Researcher: The target is a DUF2945 domain-containing protein from Nocardia.

Target sequence: MFDKLAVGDSVAWWADSHGRGVEAHDPKAVLRSGRVVSVHHHPTEPNRVVACLVECRAPAAGVYIATIRPDQGHQPTVLTRADDH

Starting nanobody, numbered sequentially along the chain: QVQLQESGGGLVQAGGSLRLSCAASGRTSSIYVIGWFRQAPGKEREFVATVFWSSGAVVYADFVKGRFTLSRDNAKNMVYLQMNSLKPEDTAVYYCGAVTEELTEIRREDYDYWGQGTQVTVSS

Predicted starting complex, target first:
């Protein structure tokens, strides 16, 4: 899933209050969402994504950046693809 | 104020299919997401799938991805949950719920509006 992410994609994922990835059925699960602003690859494995930075917007808090990582258990789903026309 | 009404539940054999509907009424322009949850006897209510109202994008729980498809019809204010390859463990009351506030973090308690539920029973 991470390897399919591109800058400009809108994504959603499940995390607990400590930011660790959890399954959707977890009672502590919070659905988070935002737009991918950068994709970071492993330094020696160029096709392996190790993190994405996601721009999030909250009505009260404004814009902030969240980091999603496979090693933190995040399992992002693409909501909309970046405009490709 | 948003009102939700589920329909389409029933009894079906394992391997069968059902299509659940969620009709939204009231201030439907305020809807941010509509989600499906289910609750089996003796278990907690668990997330099934959610659709983001404006984009039509869907997030599925891992256990139902590939078997269930959530879709929307904005013109009719309807959301559909197509359930295929049903298993006895899918037996539950299915509820649709709505979030009417744009949130980057959606908790279960953020669903302010719920339907009455519709029973799905999958027999072996």
């Amino acid at each position: 899933m991470f390897d399919k992410l591109a800058v400009g994609d809108s994504v959603a994922w499940w995390a607990d209050s400590h930011g660790r990835g959890v399954e959707a059925h977890d009672p502590k699960a919070v659905l988070r969402s935002g737009r991918v602003v950068s994709v970071h690859h492993h330094p020696t494995e160029p096709n392996r994504v190790v993190a994405c930075l996601v721009e999030c917007r909250a009505p009260a808090a404004g814009v902030y950046i969240a980091t999603i990582r496979p090693d933190q258990g995040h399992q992002p789903t693409v909501l909309t693809r970046a405009d490709d026309h | 104020q948003v009102q939700l009404q589920e329909s389409g539940g029933g009894l079906v054999q394992a391997g069968g299919s059902l299509r659940l509907s969620c009709a939204a009424s009231g201030r439907t322009s305020s809807i941010y997401v509509i989600g499906w949850f289910r609750q089996a006897p003796g278990k907690e209510r668990e997330f099934v799938a959610t659709v983001f109202w404006s984009s039509g994008a869907v997030v599925y729980a891992d256990f139902v991805k590939g078997r269930f498809t959530l879709s929307r019809d904005n013109a009719k204010n309807m959301v559909y949950l197509q359930m295929n390859s049903l298993k006895p463990e899918d037996t539950a009351v299915y509820y649709c719920g709505a979030v009417t506030e744009e949130l980057t973090e959606i908790r279960r308690e953020d669903y302010d509006y719920w339907g009455q539920g519709t029973q799905v029973t999958v027999s072996s």

Modeller: All structures and outcomes here come from computer predictions of the interface, not from measurements.

Researcher: The first round is Thr50→Phe in the nanobody's CDR2, where threonine only grazes the target's Leu31. What happens?

Modeller: It ranks worse than the starting design, which remains the current lead. No reliable binding pose emerges, possibly because a phenyl ring needs more room than this position offers.

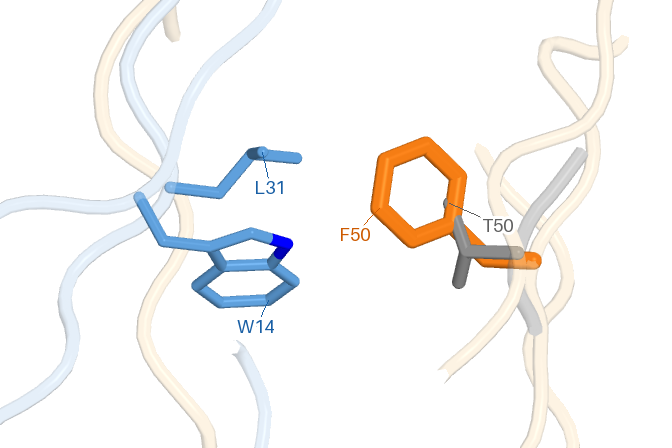
Thr50→Phe near the target's Trp14 and Leu31, with the old side chain gray, the new one orange and target residues blue. These views use one predicted model apiece and draw its polar contacts as dashes; the text follows the consensus of the predictions, so the two can differ.

Researcher: And Phe52→Met? That CDR2 ring rests against the target's Leu31 and Leu79.

Modeller: Computed binding goes down, so phenylalanine stays. The variant has no dependable placement on the target. Methionine is hydrophobic too, but its flexible chain may be a poor substitute for a rigid, flat ring.

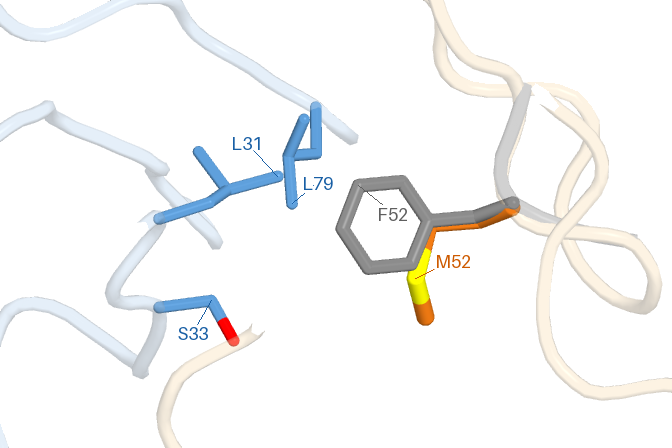
Phe52→Met laid onto the earlier pose, beside the target's Leu31, Ser33 and Leu79.

Researcher: What about Phe52→Tyr/Thr104→Ser? Phe52 touches those two leucines. In CDR3, Thr104 pairs its backbone with the target's Ser33, contacts Cys56 and Arg57, and hydrogen-bonds to Tyr64.

Modeller: This pair is predicted to bind far better and becomes the current lead. Tyr52 keeps only the Leu79 contact, and the nanobody's Glu105 leaves the target's Val30. Ser104 gives up the Tyr64 bond but keeps the rest, adds a backbone bond to Arg57, and hydrogen-bonds through its hydroxyl to the backbones of Ser33 and Arg57. Shedding a methyl may let the loop settle closer, though the credit cannot be divided between the mutations.

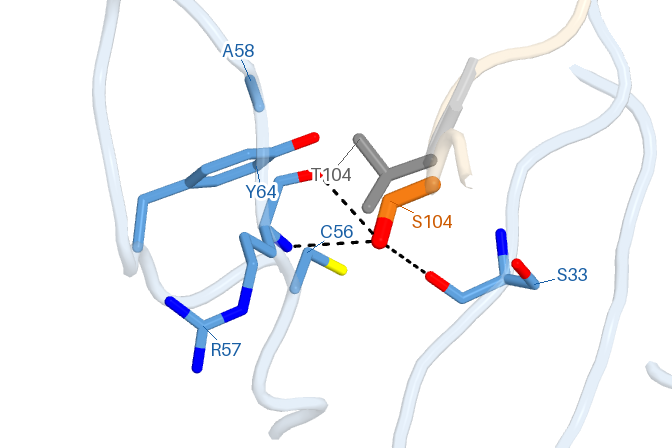
Thr104→Ser among the target's Ser33, Cys56, Arg57 and Tyr64.

Researcher: Next is Thr50→Arg/Ile106→Thr. Thr50 hardly reaches the target's Leu31, while Ile106 in CDR3 both leans on it and bonds to its backbone.

Modeller: The pair ranks far worse and is dropped, with no trustworthy pose to inspect. A bulky charge at 50 or a polar group at 106 could each disturb this hydrophobic patch.

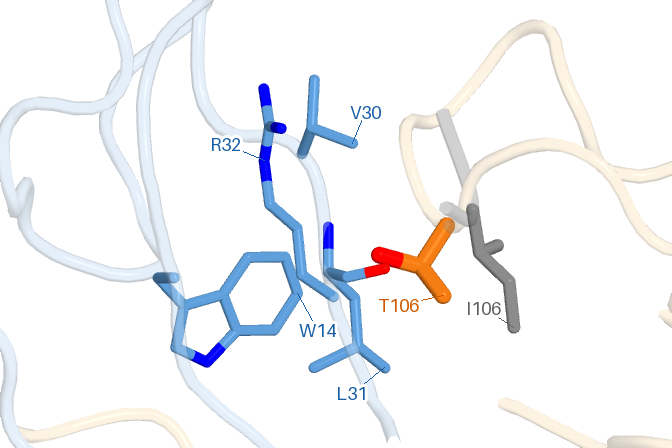
Ile106→Thr laid onto the earlier pose, with the target's Trp14, Val30, Leu31 and Arg32.

Researcher: How does Arg107→Asp fare? This CDR3 arginine lies against the target's Val30.

Modeller: It underperforms in silico, so arginine is kept. Aspartate still touches Val30, leaving the contacts with no clear explanation. The reversed charge or the shorter side chain might be responsible.

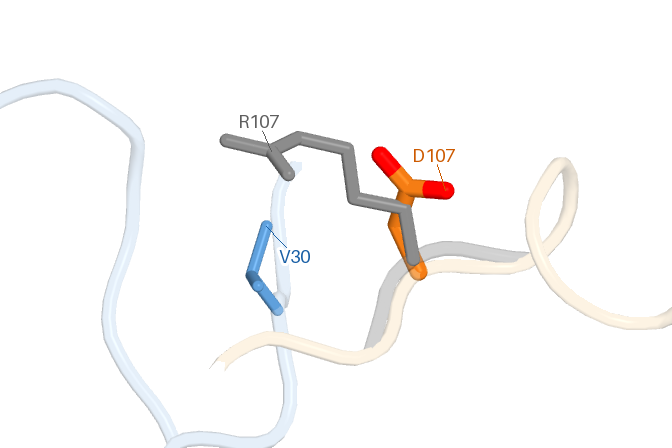
Arg107→Asp beside the target's Val30.

Researcher: Take Glu101→Ser/Ile106→Val, both in CDR3. Glu101 brushes the target's Pro59, and Ile106 meets Leu31 through both side chain and backbone.

Modeller: Computed binding falls sharply, and neither is adopted. Ser101 makes no consistent target contact. Val106 retains the backbone bond but no longer packs against Leu31, although the nanobody's Glu105 regains the target's Val30. Valine's shorter reach may matter, but so may the loss of Glu101.

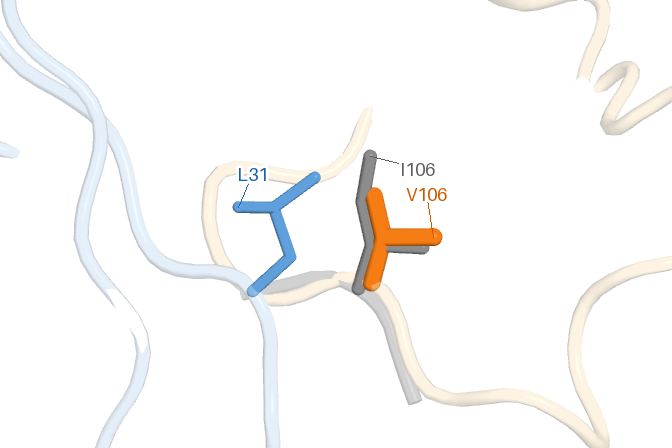
Ile106→Val beside the target's Leu31.

Researcher: What does Ser104→Tyr do? The serine hydrogen-bonds to the target's Ser33 and Arg57 and sits against Cys56 and Arg57.

Modeller: It is predicted to diminish binding greatly, so serine stays. Tyrosine still contacts Cys56 and Arg57, but of the hydrogen bonds only the backbone pairing with Ser33 survives. The nanobody's Leu103 also loses the target's Pro59. Tyrosine's hydroxyl is probably too far out to replace serine's, and the ring may displace the loop.

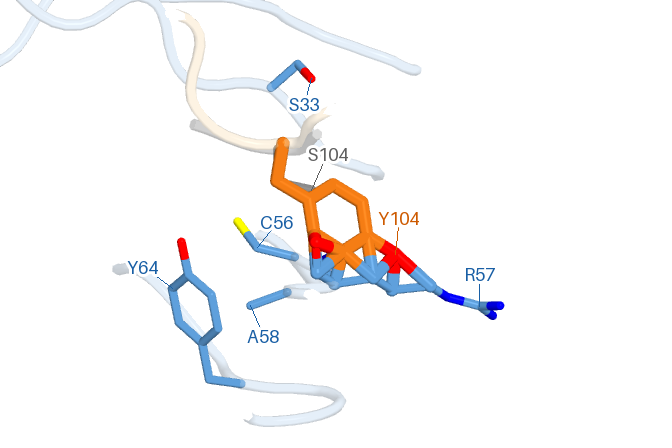
Ser104→Tyr among the target's Ser33, Cys56, Arg57 and Tyr64.

Researcher: In CDR2, Ala57 contacts the target's Leu79, and Val59 its Trp14. What comes of Ala57→Gln/Val59→Thr?

Modeller: They rank far worse, leaving the current lead unchanged. Both contacts persist and others appear: the nanobody's Tyr52 and Phe63 reach the target's Ala12 and His25 respectively, and its Leu103 forms a backbone hydrogen bond to Ser33. So more contacts need not help. Placing polar groups against hydrophobic residues may be the cost, at either position or both.

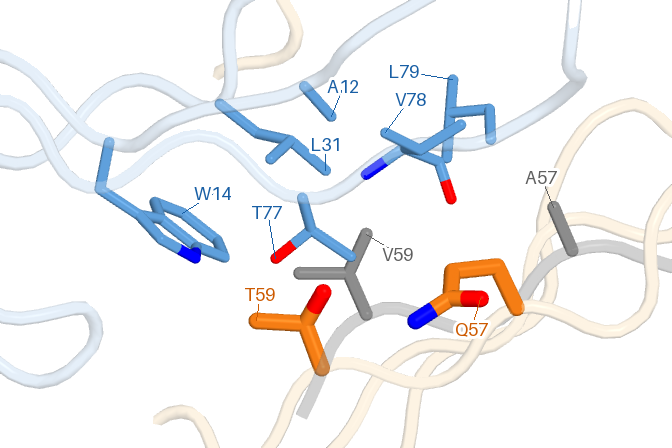
Ala57→Gln/Val59→Thr near the target's Trp14, Leu31 and Leu79.

Researcher: And Ile106→Tyr on its own, replacing the isoleucine that packs against and bonds to the target's Leu31?

Modeller: That is predicted to bind much worse and is discarded. The complex has no convincing pose. A large ring may not fit where the two backbones must come close enough to pair.

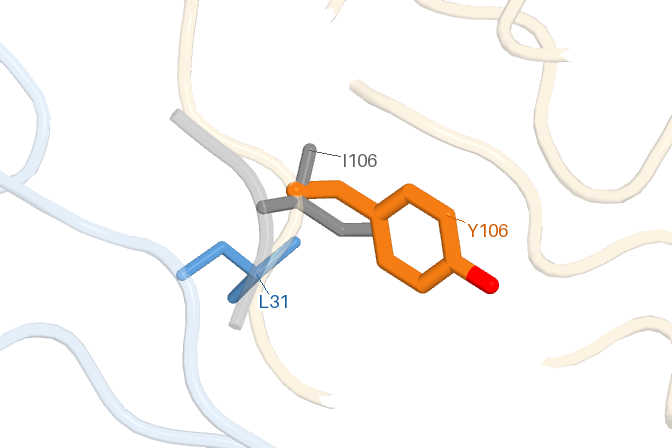
Ile106→Tyr laid onto the earlier pose, next to the target's Leu31.

Researcher: The nanobody's Tyr52 touches the target's Leu79. How does Tyr52→Trp compare?

Modeller: It ranks about the same, so the current lead keeps tyrosine. Tryptophan spreads across the target's Ala12, Leu31 and Leu79 without a net benefit. The site seems to accept a larger aromatic ring, with no special need for tyrosine's hydroxyl.

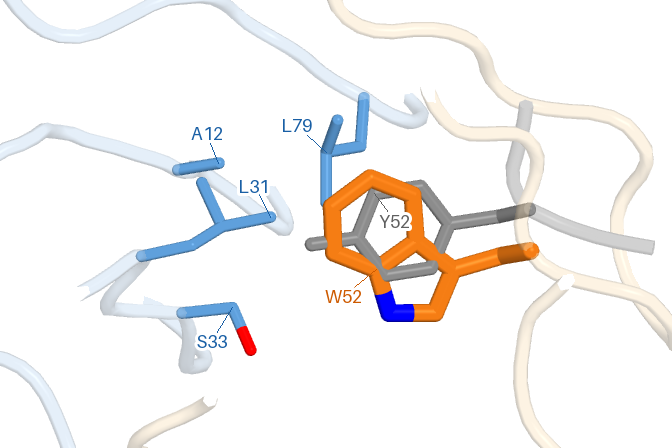
Tyr52→Trp with the target's Ala12, Leu31, Ser33 and Leu79.

Researcher: What about Leu103→Pro/Arg108→Gly in CDR3? Leu103 rests on the target's Pro59, and Arg108 hydrogen-bonds to the backbone of its His25.

Modeller: The pair underperforms badly in silico and is set aside. Its placement on the target is uncertain. Proline restricts the backbone, while glycine loosens it and removes arginine's bonding group, so either could upset the loop.

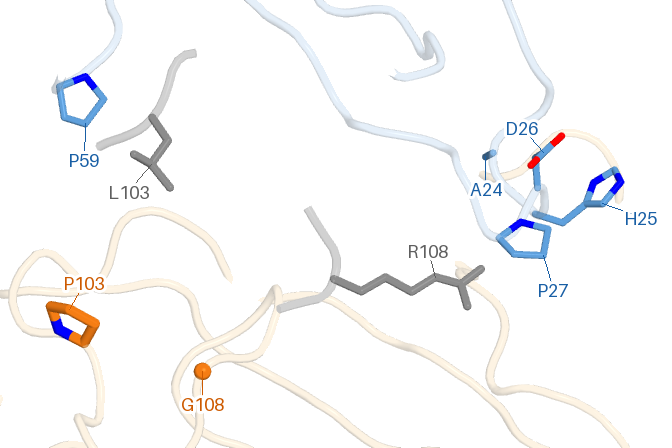
Leu103→Pro/Arg108→Gly laid onto the earlier pose, near the target's Ala24, His25 and Pro59.

Researcher: And Leu103→Phe alone, at that same contact with the target's Pro59?

Modeller: Computed binding goes up, making this the current lead. Phenylalanine covers the target's Arg57, Ala58 and Pro59, and the nanobody's Glu105 again touches the target's Val30. Aromatic rings often sit well against proline, and the broader face probably covers this loop more fully.

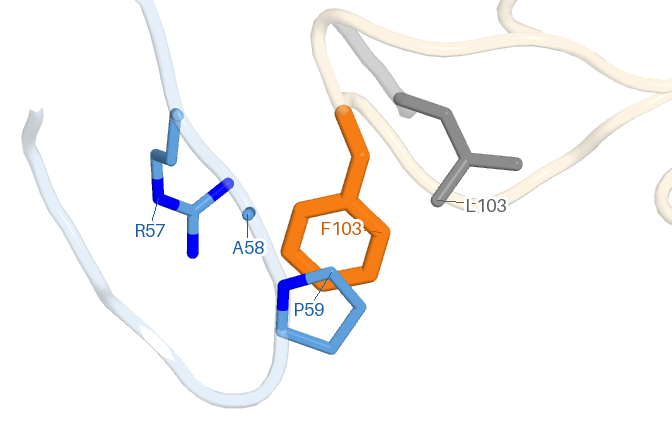
Leu103→Phe beside the target's Arg57, Ala58 and Pro59.

Researcher: This round is Tyr52→Leu, changing the ring that lies on the target's Leu79. How does it do?

Modeller: It ranks far worse, and tyrosine stays. As with methionine, no reliable pose is found. Since phenylalanine, tyrosine and tryptophan all give one, the position appears to need an aromatic ring rather than just any hydrophobic side chain.

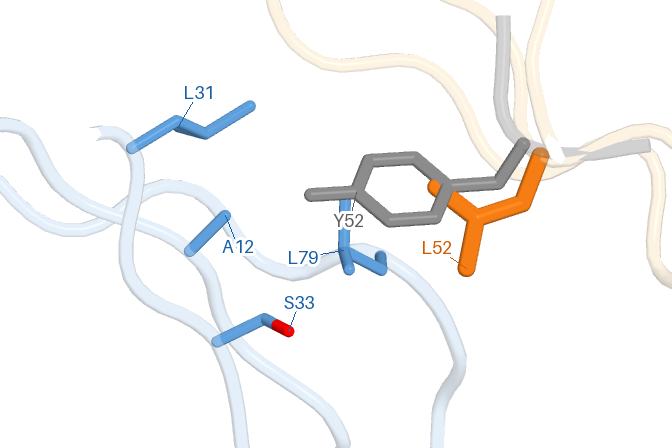
Tyr52→Leu with the target's Ala12, Leu31, Ser33 and Leu79.

Researcher: What happens with Ala57→Gly? The nanobody's alanine touches the target's Leu79.

Modeller: It is predicted to boost binding and joins the current lead. Glycine only skims Leu79, but the nanobody's Tyr52 now reaches the target's Ser33, and its Val59 reaches Leu31. Losing the methyl, or gaining backbone freedom, may let these neighbours settle closer.

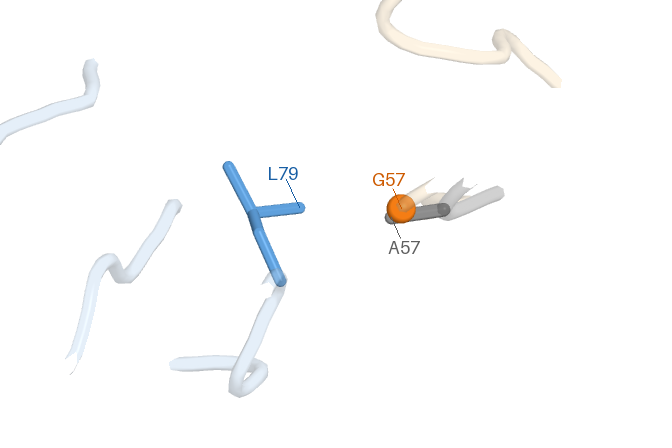
Ala57→Gly beside the target's Leu79.

Researcher: And Ser104→Val? Serine still has its hydrogen bonds to the target's Ser33 and Arg57, plus packing against Cys56 and Arg57.

Modeller: Computed binding drops steeply, so serine is retained. Valine touches more of the target, adding Ala58 and Tyr64, but keeps only the backbone bond to Ser33. The nanobody's Phe103 also loses the target's Ala58 and Pro59. Extra hydrophobic contact apparently cannot make up for the missing bonds and the disturbed neighbour.

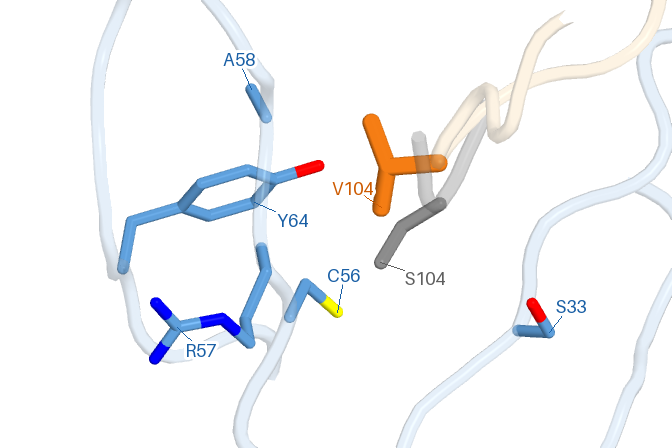
Ser104→Val among the target's Ser33, Cys56, Arg57, Ala58 and Tyr64.

Researcher: What about Ser104→Tyr now that the nanobody carries Phe103 and Gly57, with serine making those same contacts?

Modeller: Again it is predicted to bind far worse and is not kept. Tyrosine contacts the target's Cys56 and Tyr64, with only the Ser33 backbone bond remaining. The nanobody's Glu102 takes over the target's Pro59 from Phe103, and its Arg108 bonds to the backbone of Ala24. The loop seems to rearrange around the ring without recovering what serine provides.

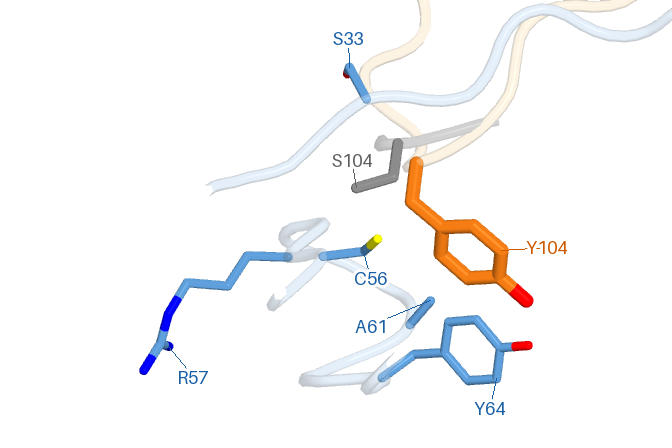
Ser104→Tyr with the target's Ser33, Cys56, Arg57, Ala61 and Tyr64.

Researcher: Which design comes out best overall?

Modeller: The one carrying Phe52→Tyr/Ala57→Gly/Leu103→Phe/Thr104→Ser. It ranks far better than the start, and its interface is predicted with confidence.

Its sequence is: QVQLQESGGGLVQAGGSLRLSCAASGRTSSIYVIGWFRQAPGKEREFVATVYWSSGGVVYADFVKGRFTLSRDNAKNMVYLQMNSLKPEDTAVYYCGAVTEEFSEIRREDYDYWGQGTQVTVSS

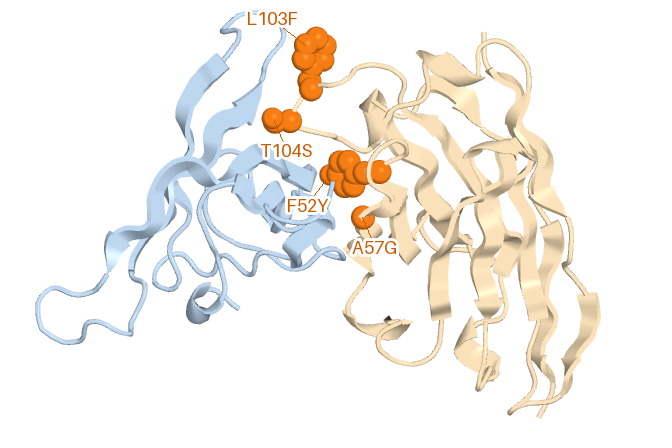
The whole final complex, with the target pale blue, the nanobody pale orange and the side chains that differ from the start as orange spheres.

Researcher: So what does this target want from a binder?

Modeller: The predictions favor a CDR3 that lies close along the target's backbone. Small, polar Ser104 bonds to the target's Ser33 and Arg57, and Ile106 pairs with its Leu31. Around them, aromatic Phe103 covers the target's Ala58 and Pro59, Glu105 forms a salt bridge with Arg32, and Arg107 rests on Val30.

In CDR2, they favor an aromatic ring at 52 against the target's Leu31 and Leu79, glycine at 57, and hydrophobic Val59 against Trp14 and Leu31. Framework Phe47 also contacts the target's Trp14 and Ala24, though no round varies it.

They disfavor methionine or leucine at 52, valine or tyrosine at 104, phenylalanine at 50, tyrosine at 106 and aspartate at 107. Polar residues at 57 and 59, smaller ones at 106, and proline at 103 with glycine at 108 also look risky, though that evidence comes only from paired mutations. Added contacts are not worth the hydrogen bonds that appear to anchor CDR3.